Fitting an antibody to precorrin-2 dehydrogenase

An arginine reaches out from a strand of bacterial precorrin-2 dehydrogenase, our target, and meets both chains of the starting antibody Fv. Around it lie a second arginine, several loops and a short helix. The structures and outcomes described here come from a structural model, so they are plausible predictions that no experiment has checked.

Target sequence: MMAGVLKKRRFLPVAIDVTGKRCLVVGGGSVGTRKALTLARAGARVTVVAPAVETELERAARDGQIGWVQGPFEPGQLADAFLVVAATDQESLNAEVVHVAAERGVLSCDASSAERSQLIFGALLERPDATVAVFTDGRDPAHARRLRDQIGQLLPTEAKGRTRSGDIEQDG

Starting design: VH: QVQLVQSGAEVKKPGASVKVSCKASGYTFLKFSINWVRQAPGQGLEWMGEIIISLNFTYYDEKFQGRVTMTRDTSISTAYMELSRLRSDDTAVYYCARGTRDYYSGFAYWGQGTTVTVSS VL: DIQMTQSPSFLSASVGDRVTITCRASQSINSLLAWYQQKPEKAPKRLIYKASNLSSGVPSRFSGSGSGTEFTLTISSLQPEDFATYYCQQVYNHFLTFGQGTKLEIK

This is the structural model for those sequences.
């Protein structure tokens, strides 16, 4: 009697060029805020769909860093999306967003479920010369973050310019 | 084939508003943004803003913020640009242009232009 | 925001000449630049996208080059139908900007 070993979902770690791509984030809470800002830093044209957003995201919208469509998710909003992240506190809404995305060939991430996702985000360590991403296939995000932090402690620190109290350090 | 057909020429007095339409055909209207660009007589091209049709969301150039409104009606595949509190220096040809999916390929498809004349 | 400066503003040349028009960005825009040709009373026509890619239907005498802050449009052998005004456009960020234009007159 051979017990079938159930194959757990595996993700191929890759980098995706989102520069100039429409990326939709459904949900304006803490998860939605982090995903939206991560995508925006990578050069995406980000829009958040939510009835309300956290203060940091509202400020980003006023500054033109992201767009905020105040209201519920509607399927037509995916028409020009390259990818969508479902990041609401309603798991059934997240599942519906990614279901609609799959029908339209839009890359999808359900932040509440790797099993429903085509795309997951790793725990990121961004450096001037490289980015390190740690994945646990979505099984243990806290462990991924601890590993990321341990890797960060092993790597050389960035050169620092300490002549003034500035945000940006100049490398020569 | 992609077409953008604009409404006809307008003559307006200072202080009035104008609303220019841009009817799209030959493609799925929701999949692309519409940009508005104007050109005063003898002058260069000036980007005014963009409406993202799927989201009903707009970006406006700072110069026009507060005077311009860009809208769309998806049932008839038509985008609109309305400019209020018109001045004589708003006399220009107004173009609509379709954006691209990747946003870094510029505008391959343009409307024919709408002449708006603002005079006393 | 990102300023686009073209030079020259006006250019007169003979049929058969090689013509170059330059466009300078106030900051790096990588290769995210388009070139347009506009004839009197006509909408602009895209010639080049992403700095160097020729749009469909555009004659091969047109070419684009450059990256970062400096870009050129070249017409290798000027034809009478190339009389027009030429514009560059950055498409790097949400707020698009055009250069001021270069009017090309044929002698």
């Amino acid at each position: 009697m051979m017990a079938g070993v159930l194959k757990k979902r595996r993700f191929l770690p890759v980098a995706i060029d989102v520069t100039g791509k429409r990326c939709l984030v459904v949900g304006g809470g803490s998860v939605g805020t982090r995903k939206a800002l991560t995508l925006a830093r990578a050069g995406a044209r980000v829009t958040v769909v939510a009835p309300a957003v956290e203060t940091e995201l509202e400020r980003a919208a006023r500054d033109g860093q992201i767009g905020w469509v105040q209201g519920p998710f509607e399927p037509g909003q995916l028409a020009d999306a390259f990818l969508v992240v479902a990041a609401t506190d309603q798991e059934s809404l997240n599942a519906e967003v990614v279901h609609v995305a799959a029908e339209r060939g839009v890359l999808s991430c359900d932040a509440s479920s790797a099993e429903r996702s085509q795309l997951i985000f790793g725990a990121l360590l961004e450096r001037p010369d490289a980015t390190v991403a740690v994945f646990t296939d979505g099984r243990d995000p806290a462990h991924a973050r601890r590993l990321r932090d341990q890797i960060g402690q092993l790597l050389p620190t960035e050169a620092k310019g300490r002549t003034r109290s500035g945000d940006i350090e100049q490398d020569g | 084939q992609v077409q953008l057909v604009q409404s006809g020429a307008e003559v307006k007095k200072p202080g009035a508003s104008v609303k220019v339409s841009c009817k799209a055909s030959g493609y799925t209207f929701l999949k692309f943004s519409i940009n508005w660009v104007r050109q005063a007589p003898g002058q260069g091209l000036e980007w005014m803003g963009e409406i993202i049709i799927s989201l009903n969301f707009t970006y406006y150039d700072e110069k026009f913020q507060g005077r311009v409104t860009m809208t769309r009606d998806t049932s008839i595949s038509t985008a609109y640009m309305e400019l209020s509190r018109l001045r004589s220096d708003d006399t220009a040809v107004y173009y609509c242009a379709r954006g691209t999916r990747d946003y870094y390929s510029g505008f391959a498809y343009w409307g024919q232009g709408t002449t708006v004349t603002v005079s006393s | 925001d990102i300023q686009m400066t073209q030079s020259p503003s006006f250019l007169s040349a003979s049929v058969g000449d090689r013509v170059t028009i330059t466009c300078r960005a106030s900051q790096s825009i990588n290769s995210l630049l388009a070139w347009y040709q506009q004839k009197p009373e006509k909408a602009p026509k895209r010639l080049i996208y992403k700095a160097s890619n020729l749009s469909s239907g555009v004659p091969s005498r047109f070419s684009g080059s450059g990256s970062g802050t400096e870009f050129t449009l070249t017409i290798s052998s000027l034809q009478p139908e190339d009389f027009a005004t030429y514009y560059c456009q950055q498409v790097y960020n949400h707020f698009l900007t055009f250069g001021q234009g270069t009017k090309l007159e044929i002698k």

Antibody residues are marked heavy or light and numbered sequentially along each chain. Each variant is built on, and compared with, the best design so far, called the working design.

What does heavy Lys31Ser/Phe57Leu do?

Result: a predicted loss, so the starting design stays. In CDR-H2, heavy Phe57 lies against target Gly67, Trp68 and Val69, and the smaller leucine gives up Trp68. Heavy Ser31 gains a hydrogen bond to the target's Ala79 backbone and light Phe95 meets target Gly64, but these apparently do not make up for the ring.

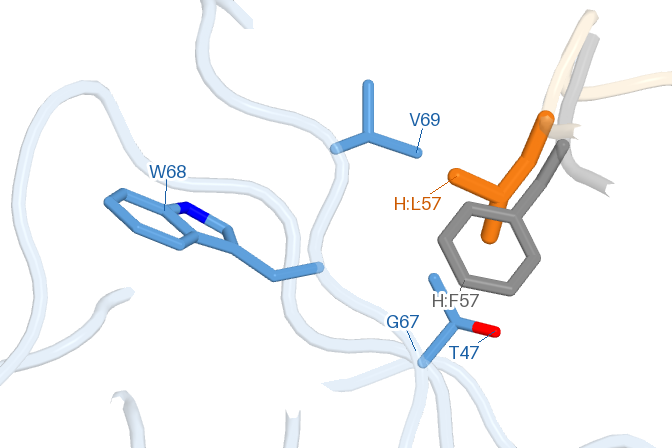
Heavy Phe57Leu, with the old side chain in gray, the new one in orange, and target Thr47, Gly67, Trp68 and Val69 in blue. Dashes in these pictures mark polar contacts in a single prediction; the text follows the consensus of the predictions, so the two can differ.

How does heavy Gly99Pro/Tyr103Phe fare?

Result: it is predicted to bind more tightly and becomes the working design. In CDR-H3, heavy Phe103 keeps the tyrosine's contact with target Arg45 and trades packing on Arg22 for a backbone hydrogen bond with Gly20. Heavy Glu50 gains a salt bridge to target Arg45, and heavy Tyr59 bonds to the target's Gly67 backbone. Heavy Pro99 makes no lasting contact, though it may stiffen the loop.

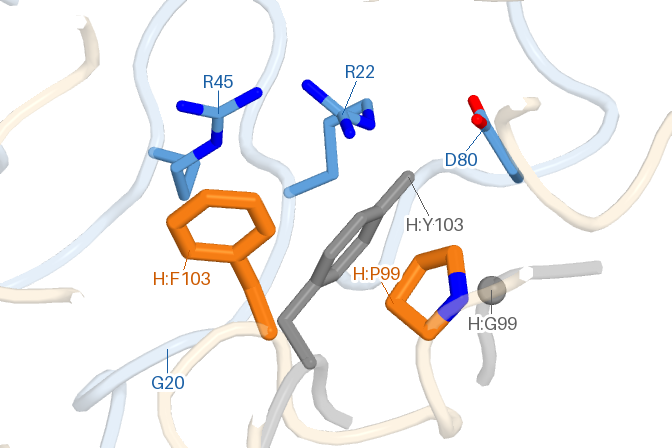
Heavy Gly99Pro/Tyr103Phe with target Gly20, Arg22, Arg45 and Asp80.

What about heavy Ser54Ala/Asp102Asn?

Result: a predicted gain, and both mutations are kept. Heavy Ala54 exchanges the serine's hydrogen bond to target Asp80 for packing against Gln77 in the helix. Heavy Asp102 only grazes target Thr19 and Gly20, whereas asparagine bonds to the Thr19 backbone and rests on Gly20. An amide can donate a hydrogen bond where a carboxylate cannot, which may contribute.

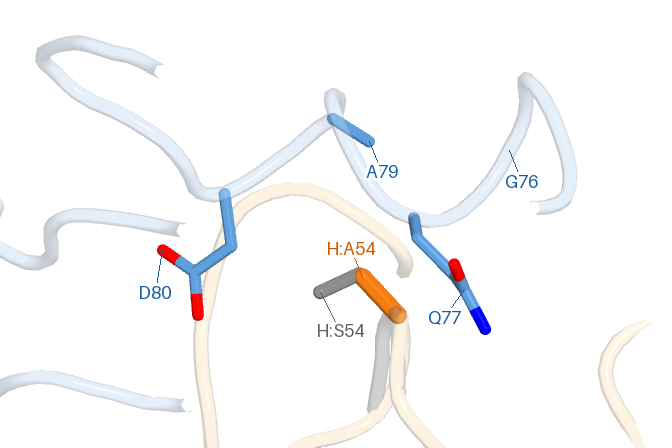
Heavy Ser54Ala beside target Gly76, Gln77, Ala79 and Asp80.

What happens with heavy Phe32Met/Tyr59Arg and light Tyr92Lys?

Result: this variant is expected to be a much weaker binder and is dropped. Heavy position 59 moves its hydrogen bond from the backbone of target Gly67 to that of Ile66. Heavy position 32 stays at the fringe, and light position 92 has no stable contact either way. These small differences do not explain so large a loss.

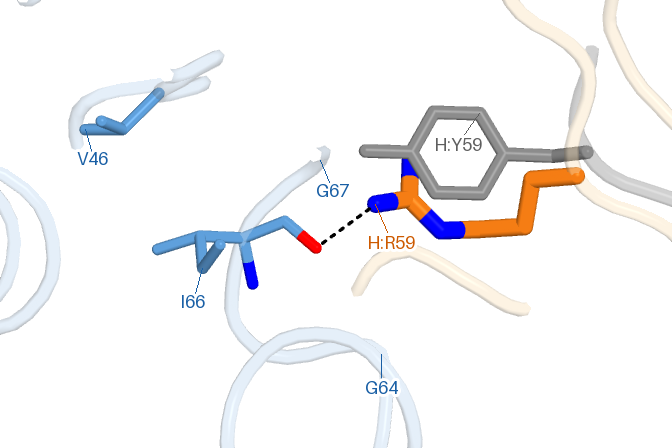
Heavy Tyr59Arg near target Val46, Gly64, Ile66 and Gly67.

How does heavy Leu55Ser/Tyr104Asp compare?

Result: a large predicted loss, and neither mutation is kept. In the working design, heavy Leu55 sits against target Thr47 and Gln77, while heavy Tyr104 covers target Thr19 and Gly20 and bonds to the Gly43 backbone. The variant cannot be placed reliably on the target, plausibly because small polar side chains strip packing from two patches at once.

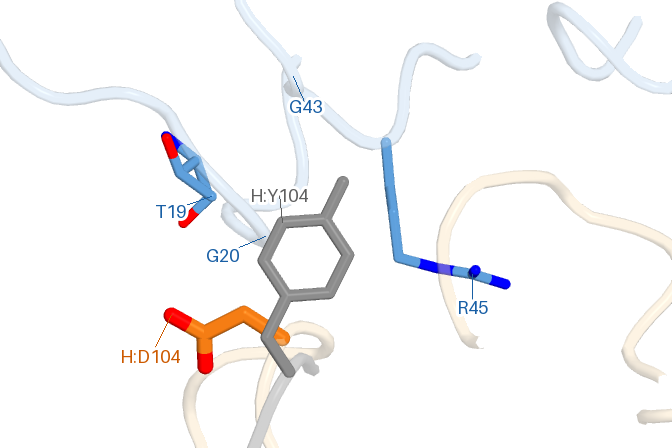
Heavy Tyr104Asp with target Thr19, Gly20, Gly43 and Arg45.

What follows from light Val91Glu/His94Asp?

Result: it is predicted to bind far more weakly and is set aside. In CDR-L3, light Asp94 replaces the histidine's packing on target Arg45 with a salt bridge, while light Glu91 finds no steady partner. The antibody shifts, and heavy Asn102 and Phe103 lose their hold on the target's Thr19 and Gly20. The new charge pair seems a poor trade for that loop.

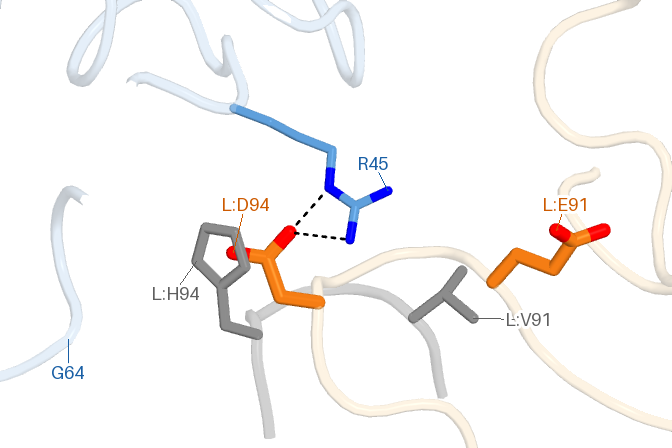
Light Val91Glu/His94Asp with target Arg45 and Gly64.

What do heavy Lys31Ser/Phe32His and light Asn30Tyr do together?

Result: the variant is expected to be a stronger binder, and all three carry forward. In CDR-L1, light Tyr30 reaches target Thr19, where the shorter asparagine has no regular contact. Both heavy positions remain on the edge near target Asp80, and heavy Asn102 stops packing on target Gly20. The new ring contact may help, but its effect is not isolated.

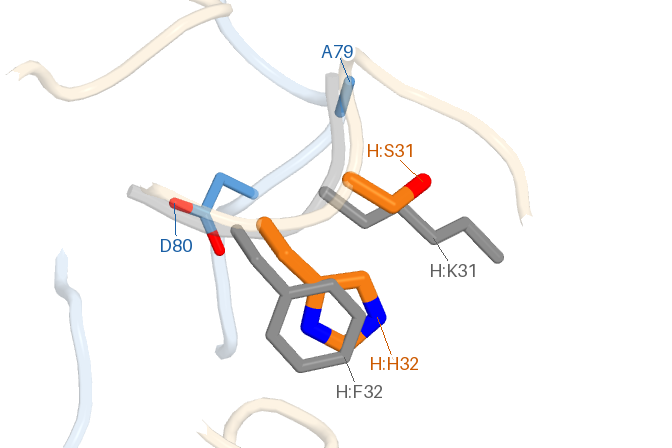
Heavy Lys31Ser/Phe32His near target Ala79 and Asp80.

What is the effect of light Val91Gly?

Result: a predicted gain from a single mutation, which joins the working design. Light position 91 bonds to target Arg45 through its backbone both before and after, so the new contacts arise elsewhere. The heavy Ser33 backbone bonds to target Asp80, heavy Arg101 bonds to the target's Ala79 backbone, and heavy Leu55 reaches target Leu24. Removing a branched side chain probably lets the antibody settle differently.

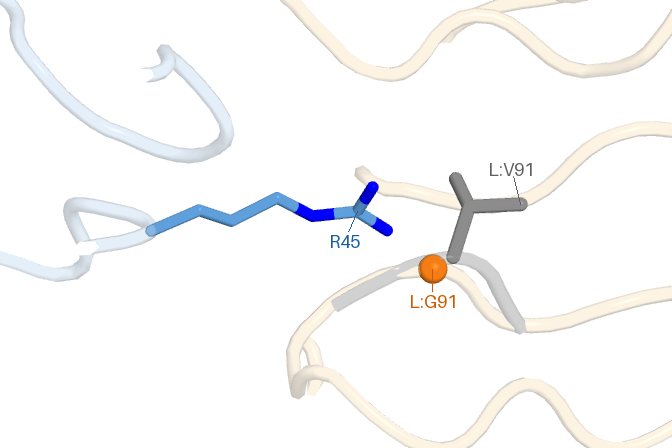
Light Val91Gly beside target Arg45.

How about heavy Leu55Val with light Asn93Asp?

Result: predicted binding is about unchanged, and the working design stands. Heavy Val55 keeps target Thr47 and Gln77 and swaps Leu24 for Val69, while heavy Ser33 loses its bond to target Asp80. Light position 93 still holds target Arg45 through its backbone, which may be why a different side chain is tolerated.

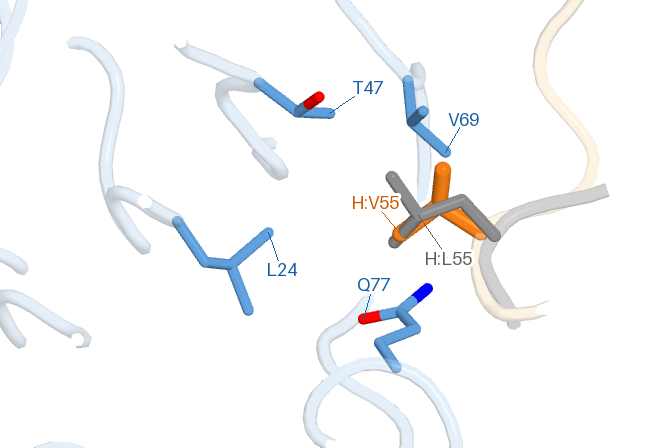
Heavy Leu55Val among target Leu24, Thr47, Val69 and Gln77.

What comes of heavy Ile52Tyr/Asn102Tyr?

Result: the pair is predicted to bind much more weakly and is discarded. In the working design, heavy Ile52 leans on target Arg22. Heavy Asn102 now uses its backbone to bond with target Arg22 and Asp80, and nestles against Ala81 and Phe82. No dependable placement emerges for the variant, suggesting that this close fit cannot take two bulky rings.

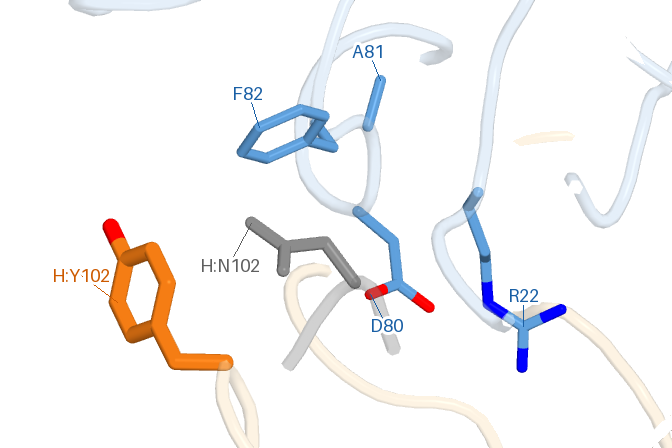
Heavy Asn102Tyr, laid onto the working design's pose, with target Arg22, Asp80, Ala81 and Phe82.

What happens with heavy Ser31Lys/Ala54Ser and light Gly91Val?

Result: a predicted loss, so these three starting residues are not restored. Heavy Ser54 only skims the target helix, light Val91 loses the bond to target Arg45, and heavy Lys31 stays peripheral. Heavy Asn102 and Phe103 return to target Thr19 and Gly20, and the contacts that came with light Gly91 vanish. That fits a role for the glycine in seating the heavy chain.

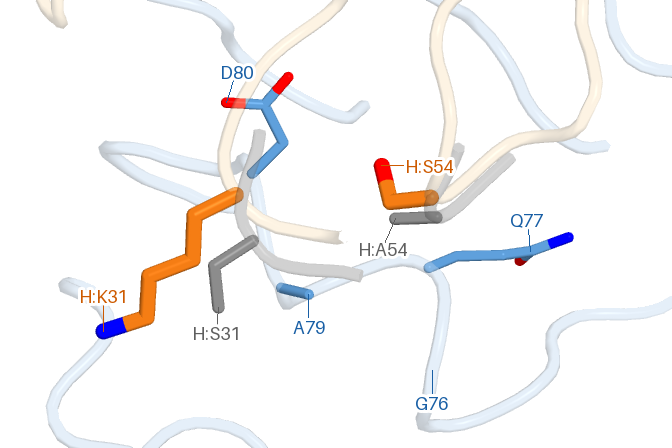
Heavy Ser31Lys/Ala54Ser with target Gly76, Gln77, Ala79 and Asp80.

How does heavy Ser33Gln/Asn102Leu fare?

Result: it is expected to be a far weaker binder and is not kept. Heavy Gln33 merely rests on target Arg22, where serine bonds to both Arg22 and Asp80. Heavy Leu102 retains the backbone bond with target Arg22 but lets go of Asp80, Ala81 and Phe82. Heavy Glu50 also loses its salt bridge, by now made with target Arg22. This polar network appears to need compact partners.

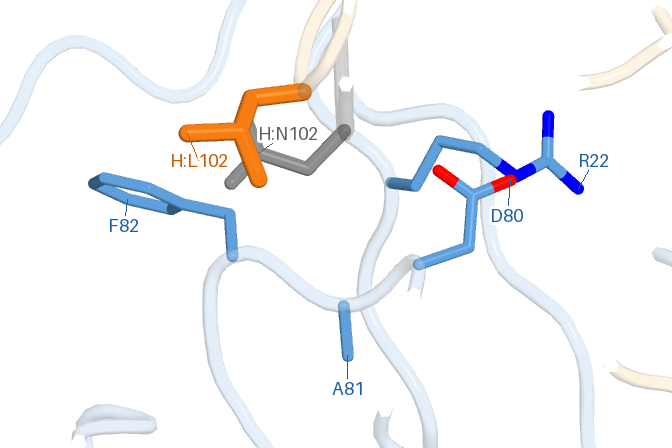
Heavy Asn102Leu with target Arg22, Asp80, Ala81 and Phe82.

What does heavy Ser31Asn/Ala54Ser do?

Result: no clear predicted change, so the working design remains. Heavy position 31 still just brushes target Ala79 and Asp80, and heavy Ser54 meets target Gln77 as alanine does. This hints that the serine is not the main cause of the loss when it is combined with heavy Lys31 and light Val91.

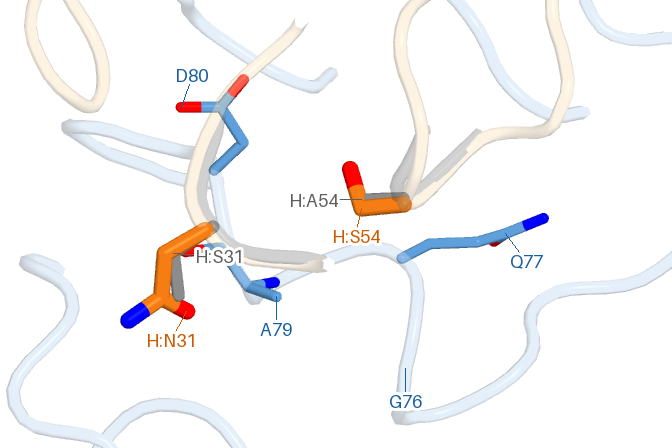
Heavy Ser31Asn/Ala54Ser beside target Gly76, Gln77, Ala79 and Asp80.

What about heavy Leu30Arg/Ala54Asn with light Phe95His?

Result: a large predicted loss, and the variant is dropped. Heavy Asn54 gains hydrogen bonds to the backbone of target Gly76 and Gln77, heavy Arg30 stays marginal, and light His95 loosens the phenylalanine's contact with target Gly64. Light Tyr30 adds contacts, but heavy Ser33, Leu55 and Tyr104 lose theirs with target Asp80, Leu24 and Arg45, respectively. The new bonds seem to come at the expense of the wider fit.

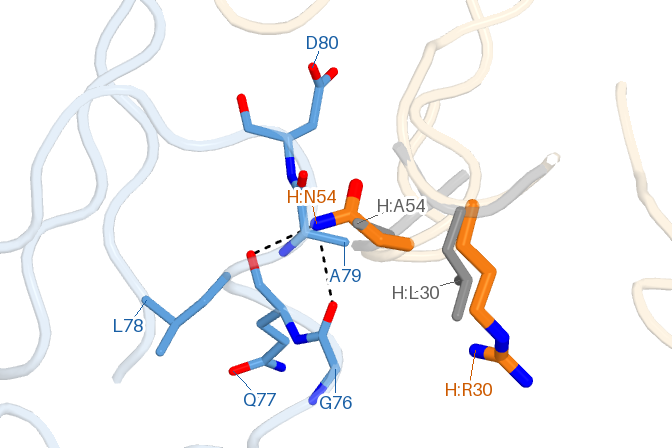
Heavy Leu30Arg/Ala54Asn with target Gly76 through Asp80.

How does heavy Leu55Phe/Phe57Leu/Phe103Val compare?

Result: it is predicted to bind far more weakly and is not adopted. Heavy Phe55 keeps the leucine's partners and adds target Val69, but heavy Leu57 loses target Trp68 and Val69. Heavy position 103 moves from target Lys21 to Gly20, Arg22 and Arg45. Although new hydrogen bonds form, others from heavy Ser33, Tyr59 and Arg101 disappear. Both variants carrying heavy Leu57 lose ground, though neither isolates it.

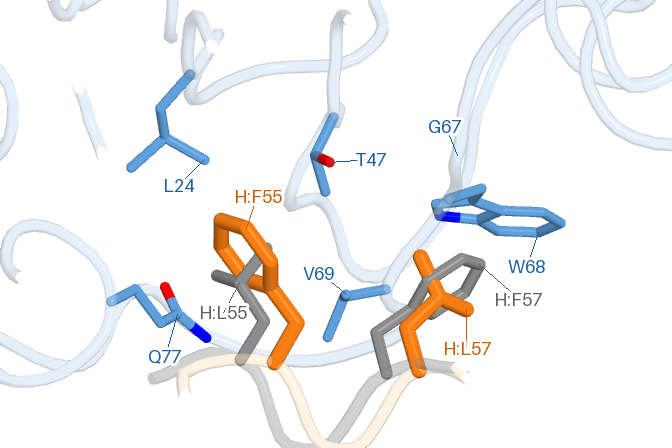
Heavy Leu55Phe/Phe57Leu with target Leu24, Thr47, Gly67, Trp68, Val69 and Gln77.

The best design overall carries heavy Lys31Ser/Phe32His/Ser54Ala/Gly99Pro/Asp102Asn/Tyr103Phe and light Asn30Tyr/Val91Gly. It is predicted to bind much more tightly than the start, with a confidently modelled interface.

Final design: VH: QVQLVQSGAEVKKPGASVKVSCKASGYTFLSHSINWVRQAPGQGLEWMGEIIIALNFTYYDEKFQGRVTMTRDTSISTAYMELSRLRSDDTAVYYCARPTRNFYSGFAYWGQGTTVTVSS VL: DIQMTQSPSFLSASVGDRVTITCRASQSIYSLLAWYQQKPEKAPKRLIYKASNLSSGVPSRFSGSGSGTEFTLTISSLQPEDFATYYCQQGYNHFLTFGQGTKLEIK

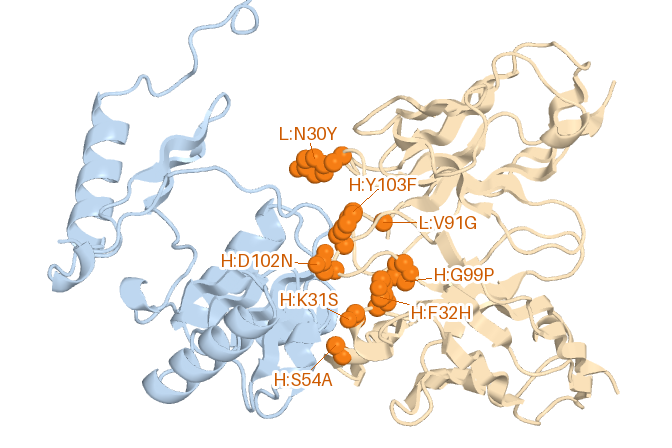
The final complex, with the target in pale blue, the antibody in pale orange and side chains that differ from the start as orange spheres.

The predictions favor a binder that surrounds both target arginines and bonds to the exposed backbone nearby. Target Arg22 takes a salt bridge from heavy Glu50, hydrogen bonds from heavy Ser33 and the Asn102 backbone, and packing from heavy Ile52. Target Arg45 takes backbone bonds from light Gly91 and Asn93 and packing from light His94 and heavy Tyr104. Glycine over valine at light 91 is the only preference shown by a lone mutation.

The combined mutations point toward compact polar residues at heavy 33 and 102, a small one at heavy 54, an aliphatic one at heavy 55, and aromatic rings at heavy 57, 59, 103 and 104. The predictions disfavor added bulk around target Arg22, reduced packing along target Gly67 to Val69, and new salt bridges or hydrogen bonds that pull the rest of the interface out of place.